# Antibody mutations against NADH-quinone oxidoreductase subunit C

The target was NADH-quinone oxidoreductase subunit C from Ignisphaera.

Target sequence: MKPNRDVYIVEAKNIREIMKNLKNIYEDNLYLATIVGVDKIKENLFELNYFIHIVPLGKTIVIKTYIPRNEPKIDTILDIFPGSYEAEAEIYDLLGIEFIGNNYLRRGFFVPADVVSQNIYPLRKDAQV

Starting antibody Fv, numbered sequentially along each chain: VH: QVQLQQSGPGLVKPSGTLSLTCAVSGASISGDYQWSWVRQSPGRGLEWIGGIYYGEPPTYSPSLKSRVTMSVDQPKNQFSLHLTSVTAADTAVYYCARLSSGLAYWGQGTLVTVSS VL: DIQLTQSPSSLSVSVGDRVTITCRASQAIISLLAWYQQKPGKAPKLLLYAASNLASGVPSRFSGSGSGTDFTLTISSLQPEDFATYYCQHYLTLGFFGGGTKVEIK

The two are predicted to dock like this:
Amino acid sequence: MKPNRDVYIVEAKNIREIMKNLKNIYEDNLYLATIVGVDKIKENLFELNYFIHIVPLGKTIVIKTYIPRNEPKIDTILDIFPGSYEAEAEIYDLLGIEFIGNNYLRRGFFVPADVVSQNIYPLRKDAQV
Amino acid sequence: QVQLQQSGPGLVKPSGTLSLTCAVSGASISGDYQWSWVRQSPGRGLEWIGGIYYGEPPTYSPSLKSRVTMSVDQPKNQFSLHLTSVTAADTAVYYCARLSSGLAYWGQGTLVTVSS
Amino acid sequence: DIQLTQSPSSLSVSVGDRVTITCRASQAIISLLAWYQQKPGKAPKLLLYAASNLASGVPSRFSGSGSGTDFTLTISSLQPEDFATYYCQHYLTLGFFGGGTKVEIK
Repeated sequence: MKPNRDVYIVEAKNIREIMKNLKNIYEDNLYLATIVGVDKIKENLFELNYFIHIVPLGKTIVIKTYIPRNEPKIDTILDIFPGSYEAEAEIYDLLGIEFIGNNYLRRGFFVPADVVSQNIYPLRKDAQV
Repeated sequence: QVQLQQSGPGLVKPSGTLSLTCAVSGASISGDYQWSWVRQSPGRGLEWIGGIYYGEPPTYSPSLKSRVTMSVDQPKNQFSLHLTSVTAADTAVYYCARLSSGLAYWGQGTLVTVSS
Repeated sequence: DIQLTQSPSSLSVSVGDRVTITCRASQAIISLLAWYQQKPGKAPKLLLYAASNLASGVPSRFSGSGSGTDFTLTISSLQPEDFATYYCQHYLTLGFFGGGTKVEIK
């Protein structure tokens, strides 16, 4: 059986335009399912995977992008897909990726206070917990 | 009804700057739609120049990026194209357009000729 | 960058014919593909978006299909007003166009 999702690698600087274009084309017939962050420590990158379900196609597509691990920032999509709130907050808390323009981000939502106080991001491959 | 009305000179000298404006009626330029410029030269097909969402940085075609600027004038409900250092290769019909479900709204087109 | 190759570059056809135009992407793409009709001296007109959805006011003789790398535009029974040039376009970030297909009277 073929997977019902396609993967598209894009530049991180274009993430907002891509999401706006998708929403303009499909309107209310799509939704953001989740965002998954991956620590690609060997490549000195973080990988972000935006899972979008397109209802008319019966498909999930993946918008995949990479950001420098030493400058882990990407523009928020909260105002485009409000359902991204928890995913962006979780990735921030667990990996330390900052979503620029998301003014609701704070650490400790998903990790204990002692982990936060030690400045540890538990899903990083070099985390020392 | 959304309508796009283009204006600007049809003749530009080599090495000069091509400048076009697209006036929008029936919708706000600050709406969440991409405002685009497209051109079509004789014997070639359509070529996307760039697009802009209000409040966002513009995105430009890689082949033109070094010479192109787009901007939005929200009070006048208009957006503009500037292309510098033009040559005869830039002679084309220029269109403004709005992305919604595809490029559904187009300006009337402006033939711009680059000639001494 | 994604390259879109349309084929054929031109067709000579008669009224009533079934017409099929192909747009091939250089790599697999999502169905963010649009089709346009353009007559001489006029701006392009949107026919289809998201590969298969008819734009407002477009007759049902126009249809679109495809996924991955191969997309088609079909005119089930060509009418006199359908002689034109047809373009495909893919949006992801950059709005790449295919090279066009001219549909001419035989």

All structures and binding effects here were computed, and none has been tested by experiment.

## Heavy p.Ser101Pro

Proline replaced heavy Ser101, a CDR-H3 residue that grazed target Asn24, Ile25 and Glu27. Computed binding fell steeply, and the starting design remained the parent. No reliable pose emerged, though proline may have forced the loop into an unsuitable shape.

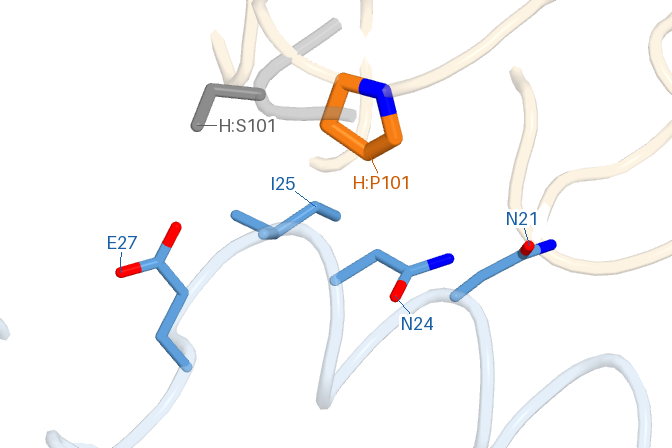
Heavy p.Ser101Pro near target Asn24, Ile25 and Glu27, with the old side chain gray, the new one orange and target residues blue. Dashes in these pictures mark polar contacts in a single prediction; the description keeps to bonds found in a majority of the models.

## Light p.Tyr91Pro + p.Thr93Phe

In CDR-L3, light Tyr91 lay against target Ile25, while light Thr93 skimmed target Asn14, Glu17, Ile18 and Asn21. With proline and phenylalanine in their places, the model judged binding less likely, so the parent stayed.

Pro91 still touched target Ile25 and added a backbone hydrogen bond to Asn21, and Phe93 reached target Tyr8, Val10 and Ile18. However, heavy Asp32 and Tyr53 lost packing against target Lys20 and Glu17, respectively. The local gains may have come at the heavy chain's expense.

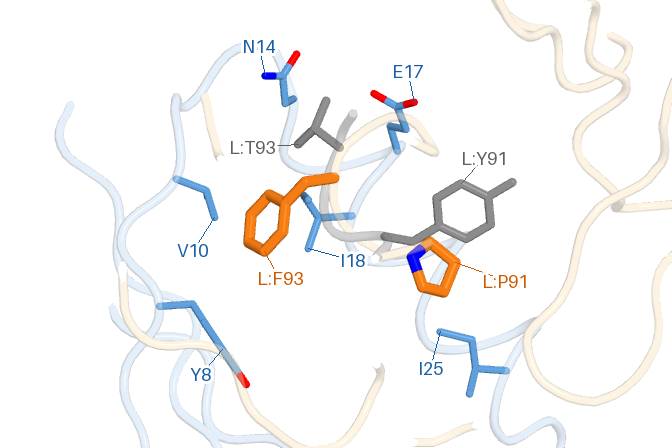
Light p.Tyr91Pro + p.Thr93Phe beside target Tyr8, Val10, Ile18 and Ile25.

## Heavy p.Tyr53Asp + light p.Ile29Thr + p.Tyr49Ala

Heavy Tyr53 in CDR-H2 rested on target Glu17 and Lys20 and hydrogen-bonded to Asn21 and Asn24. Light Ile29 in CDR-L1 bonded through its backbone to target Tyr8, and light framework Tyr49 brushed target Ile25.

Shrinking all three made the variant far less likely to bind, by the model, and it was dropped. It had no dependable pose. Losing the Tyr53 ring and putting an acid near target Glu17 was a plausible cause, but was not tested alone.

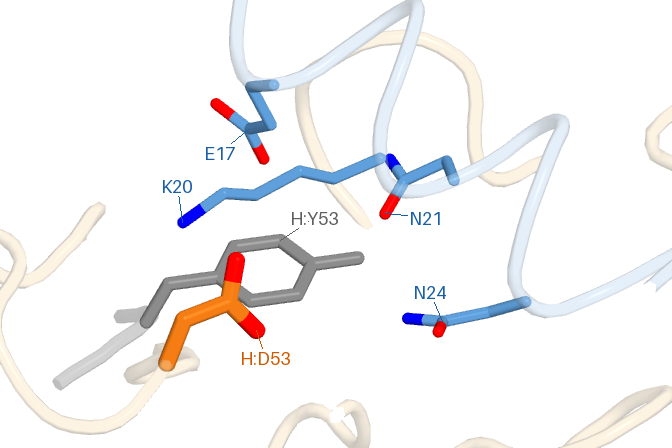
Heavy p.Tyr53Asp with target Glu17, Lys20, Asn21 and Asn24.

## Light p.Ser31Ile + p.Tyr91Ser

This variant put isoleucine at light Ser31 in CDR-L1, whose backbone hydrogen-bonded to target Tyr26, and serine at light Tyr91, over target Ile25. Computed binding went down sharply, and neither mutation was kept. The model could not place the antibody with confidence, leaving the responsible mutation unknown.

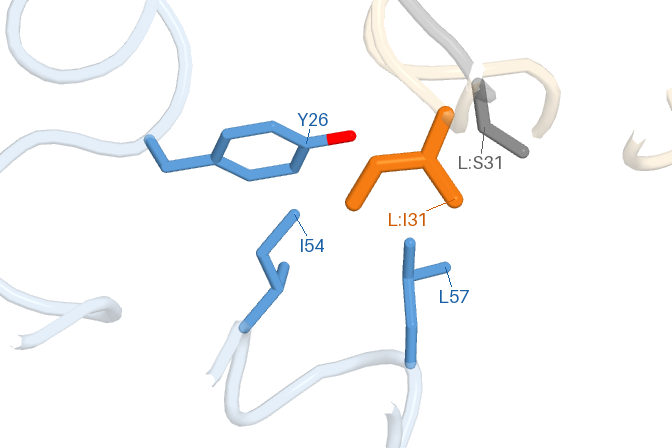
Light p.Ser31Ile, overlaid on the parent's pose, near target Tyr26, Ile54 and Leu57.

## Heavy p.Thr59His + light p.Leu92Ile

Heavy Thr59 in CDR-H2 touched and hydrogen-bonded to target Glu17. Light Leu92 in CDR-L3 sat against target Ile18, with a backbone hydrogen bond to Asn21. Histidine and isoleucine at these positions left computed binding about level, and the parent stood.

His59 retained the bond and also reached target Asn14. Ile92 kept its packing but lost the backbone bond, and heavy Tyr53 slipped off target Glu17. Gains and losses may have cancelled.

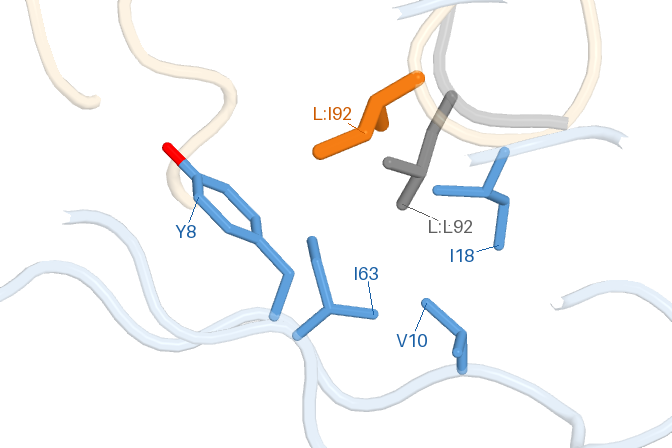
Light p.Leu92Ile among target Tyr8, Val10, Ile18 and Ile63.

## Heavy p.Tyr53Gly + p.Gly102Tyr + light p.Ile30Phe

Glycine replaced heavy Tyr53, with its contacts along the target helix from Glu17 to Asn24. Tyrosine replaced heavy Gly102, a CDR-H3 residue just within reach of target Ile25. Phenylalanine replaced light Ile30 in CDR-L1, which met target Tyr8 and Ile61 and made a backbone bond to Tyr8.

By the model, binding became much less likely, and the variant was discarded. No credible pose was found. Removing the Tyr53 ring was again a suspect, but the combination said little about any single mutation.

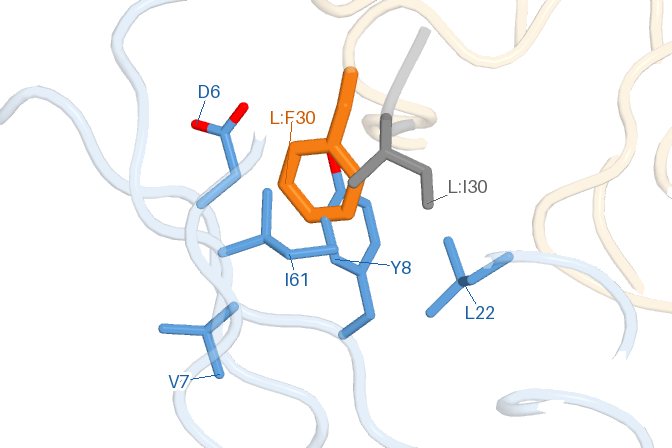
Light p.Ile30Phe, superimposed on the parent's pose, near target Tyr8, Leu22 and Ile61.

## Light p.Leu92Val

Light Leu92, the neighbor of target Ile18 and Asn21, was shortened to valine. Computed binding went down, so leucine stayed. Val92 preserved the backbone bond to target Asn21 but no longer packed against Ile18, and heavy Asp32 lost packing with target Lys20. In this parent, the extra reach of leucine seemed to matter.

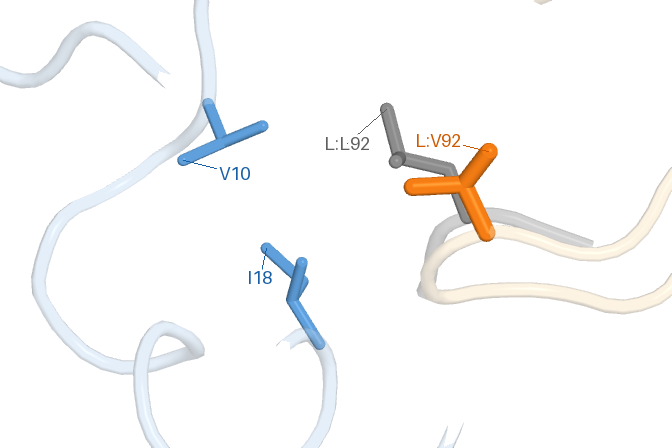
Light p.Leu92Val beside target Val10 and Ile18.

## Heavy p.Gln34Asn + p.Glu56Asp + p.Ser101Lys

Heavy Gln34 in CDR-H1 hydrogen-bonded to target Glu17, heavy Glu56 in CDR-H2 formed salt bridges with target Arg16 and Lys20, and heavy Ser101 made only glancing contact around target Glu27. Shortening the first two and placing lysine at the third raised computed binding. This variant became the parent.

Asn34 bonded to both target Glu17 and Asn21, Asp56 kept the salt bridges, and Lys101 formed a new one with target Glu27. Heavy Tyr53 gained packing on target Asn21, while heavy Asp32 lost it on Lys20. The added charge pair was a plausible benefit, although its share was not isolated.

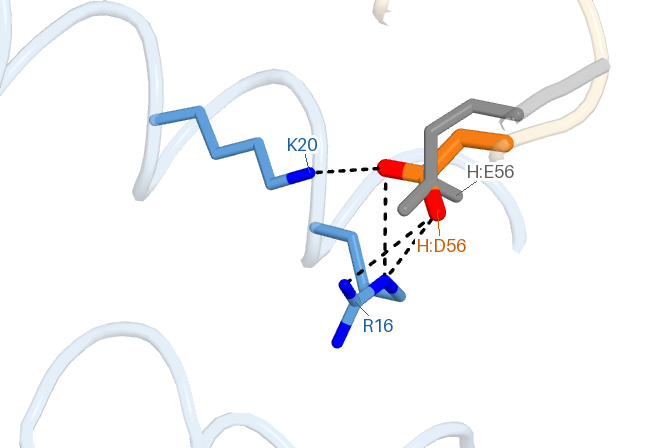
Heavy p.Glu56Asp facing target Arg16 and Lys20.

## Heavy p.Asp56Glu

Heavy Asp56, paired with target Arg16 and Lys20, was returned to glutamate. The model found binding about equally likely, and aspartate was retained. Glu56 made the same salt bridges and added packing against target Lys20. Either length apparently worked, suggesting that the previous gain came from heavy Asn34, Lys101 or both.

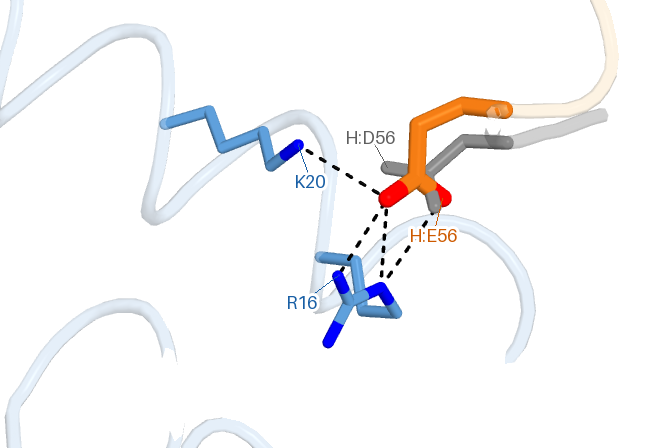
Heavy p.Asp56Glu next to target Arg16 and Lys20.

## Heavy p.Asp56Asn

Asparagine preserved the size of heavy Asp56 but removed the charge facing target Arg16 and Lys20. Computed binding declined, and the mutation was not kept. Asn56 lost the salt bridges and hardly reached either residue, although heavy Leu99 gained contact with target Asn24. Together with the glutamate result, this pointed to negative charge as the important property.

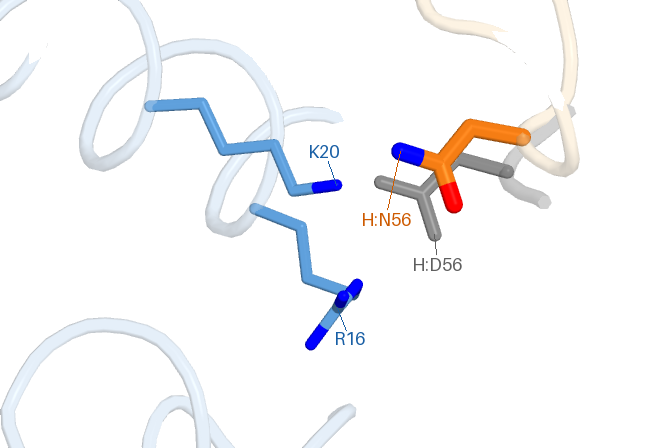
Heavy p.Asp56Asn with target Arg16 and Lys20.

## Light p.Leu92Val

Valine was tried at light 92 in the current parent, where leucine touched target Ile18 and Leu22 and bonded through its backbone to Asn21. Computed binding was essentially unchanged, and the parent was kept.

Val92 lost that bond and only brushed target Ile18. The contacts did not explain why this was tolerated now, but the same mutation could evidently fare differently in different parents.

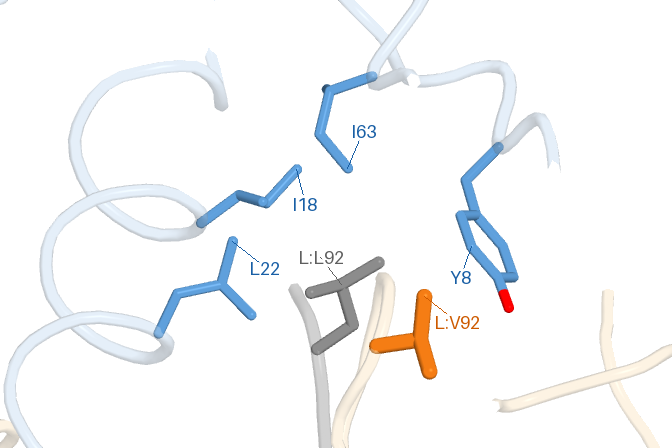
Light p.Leu92Val near target Tyr8, Ile18 and Leu22.

## Heavy p.Tyr53Asn

Asparagine replaced heavy Tyr53, which lay across target Glu17, Lys20 and Asn21 and hydrogen-bonded to the latter two. The variant was far less likely to bind, by the model, and was set aside.

Asn53 held only the packing against target Lys20, and heavy Asn34 lost its bond to target Asn21. A small polar side chain probably could not cover the helix as the ring had.

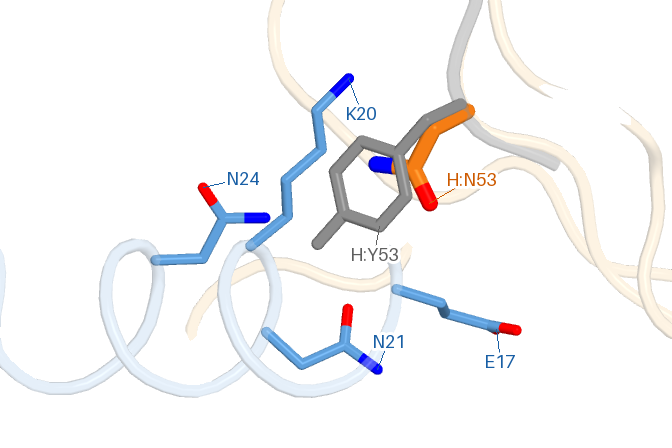
Heavy p.Tyr53Asn against target Glu17, Lys20, Asn21 and Asn24.

## Light p.Ile30Phe + p.Ser31Asn

Light Ile30, with its packing against target Tyr8 and Ile61 and backbone bond to Tyr8, became phenylalanine. Light Ser31, now scarcely touching target Tyr26, became asparagine. Computed binding went up, and both mutations entered the parent.

Phe30 spread across target Tyr8, Leu22, Ile54, Leu57 and Ile61, while Asn31 hydrogen-bonded to target Tyr26. Fuller coverage of this hydrophobic patch and the new bond together probably outweighed the backbone bonds lost at light 30 and 92. The earlier setback involving Phe30 therefore likely arose from its companion mutations.

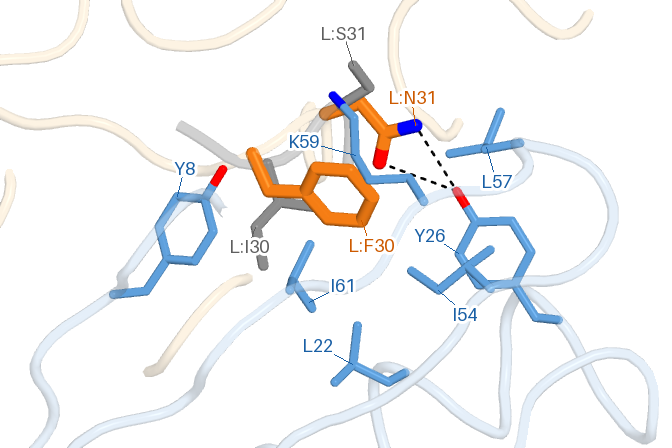
Light p.Ile30Phe + p.Ser31Asn with target Tyr8, Leu22, Tyr26, Ile54, Leu57 and Ile61.

## Heavy p.Tyr53Phe

This mutation removed the hydroxyl from heavy Tyr53, which packed against target Glu17 and Lys20 and hydrogen-bonded to Lys20 and Asn21. Computed binding held steady, and tyrosine remained. Phe53 made no hydrogen bonds but covered all three target residues. Set against the smaller replacements, this suggested that the ring mattered more than the hydroxyl.

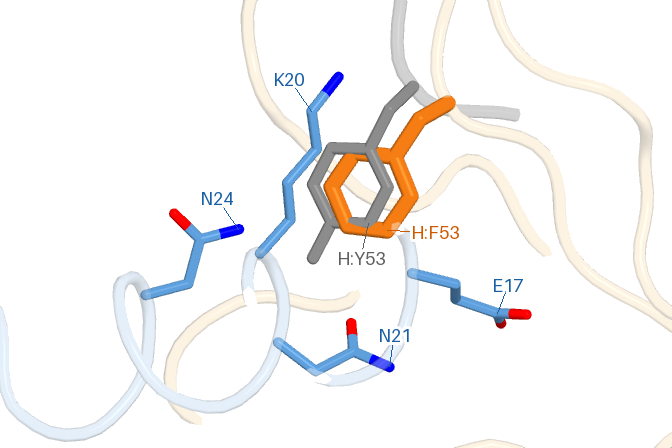
Heavy p.Tyr53Phe beside target Glu17, Lys20 and Asn21.

## Heavy p.Tyr33Leu + p.Leu99Val + light p.Phe30Met

Heavy Tyr33 in CDR-H1 grazed target Asn24, heavy Leu99 in CDR-H3 made a backbone bond to that residue, and light Phe30 covered the hydrophobic patch. With leucine, valine and methionine, respectively, the model rated binding less likely. The parent was unchanged.

Leu33 remained marginal, Val99 had no lasting contact, and Met30 missed target Leu22 and Ile54. Packing also vanished at heavy Thr59 and light Tyr91, despite gains at light Asn31 and Leu92. Reduced packing overall may have explained the decline.

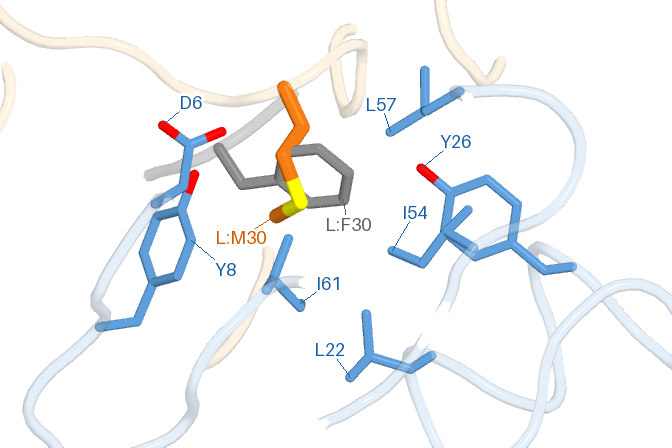
Light p.Phe30Met among target Tyr8, Leu22, Ile54, Leu57 and Ile61.

## Heavy p.Thr59Arg

Arginine replaced heavy Thr59, which touched and hydrogen-bonded to target Glu17. By the model, this variant was more likely to bind, and it became the parent.

Arg59 formed a salt bridge with target Glu17, a charge pairing that neither threonine nor histidine had made and the likely source of the gain. New contacts also linked heavy Leu99 to target Asn24, light Leu92 to target Asn21, and light Thr93 to target Glu17.

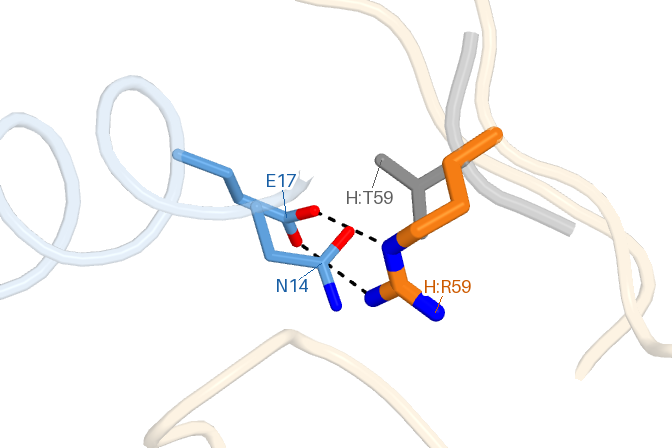
Heavy p.Thr59Arg near target Asn14 and Glu17.

## The final design

The best design carried heavy p.Gln34Asn + p.Glu56Asp + p.Thr59Arg + p.Ser101Lys and light p.Ile30Phe + p.Ser31Asn. It was far more likely to bind than the starting antibody, by the model, and its predicted interface was confident.

Final sequence: VH: QVQLQQSGPGLVKPSGTLSLTCAVSGASISGDYNWSWVRQSPGRGLEWIGGIYYGDPPRYSPSLKSRVTMSVDQPKNQFSLHLTSVTAADTAVYYCARLSKGLAYWGQGTLVTVSS VL: DIQLTQSPSSLSVSVGDRVTITCRASQAIFNLLAWYQQKPGKAPKLLLYAASNLASGVPSRFSGSGSGTDFTLTISSLQPEDFATYYCQHYLTLGFFGGGTKVEIK

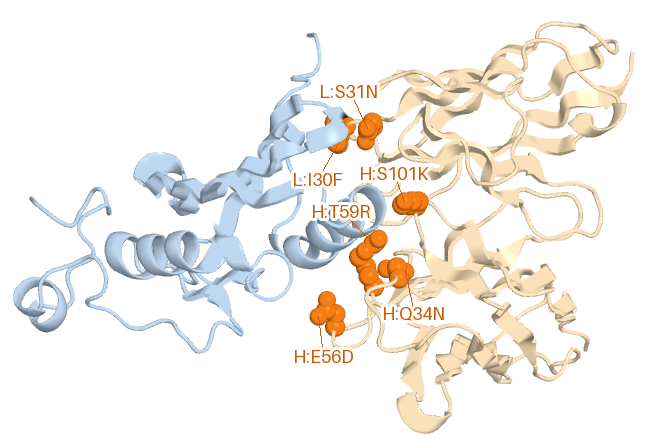
The whole final complex, with the target pale blue, the antibody pale orange and side chains that differ from the start as orange spheres.

## What the predictions favored

Along the target helix, the predictions favored matched charges around an aromatic ring: either acid at heavy 56 for target Arg16 and Lys20, arginine at heavy 59 for target Glu17, and tyrosine or phenylalanine at heavy 53. Lysine at heavy 101, facing target Glu27, fitted the same pattern but was never tested alone.

On the light chain, they favored phenylalanine at 30 in the target's hydrophobic patch, together with asparagine at 31 bonding to target Tyr26. Light Leu32 and Tyr91 supplied packing around target Ile25, and leucine was a safer choice than valine at light 92.

The changes to avoid were a small residue at heavy 53, loss of the charge at heavy 56 and proline at heavy 101. Replacing light Tyr91 or Phe30 also looked risky, although that evidence came only from combined mutations.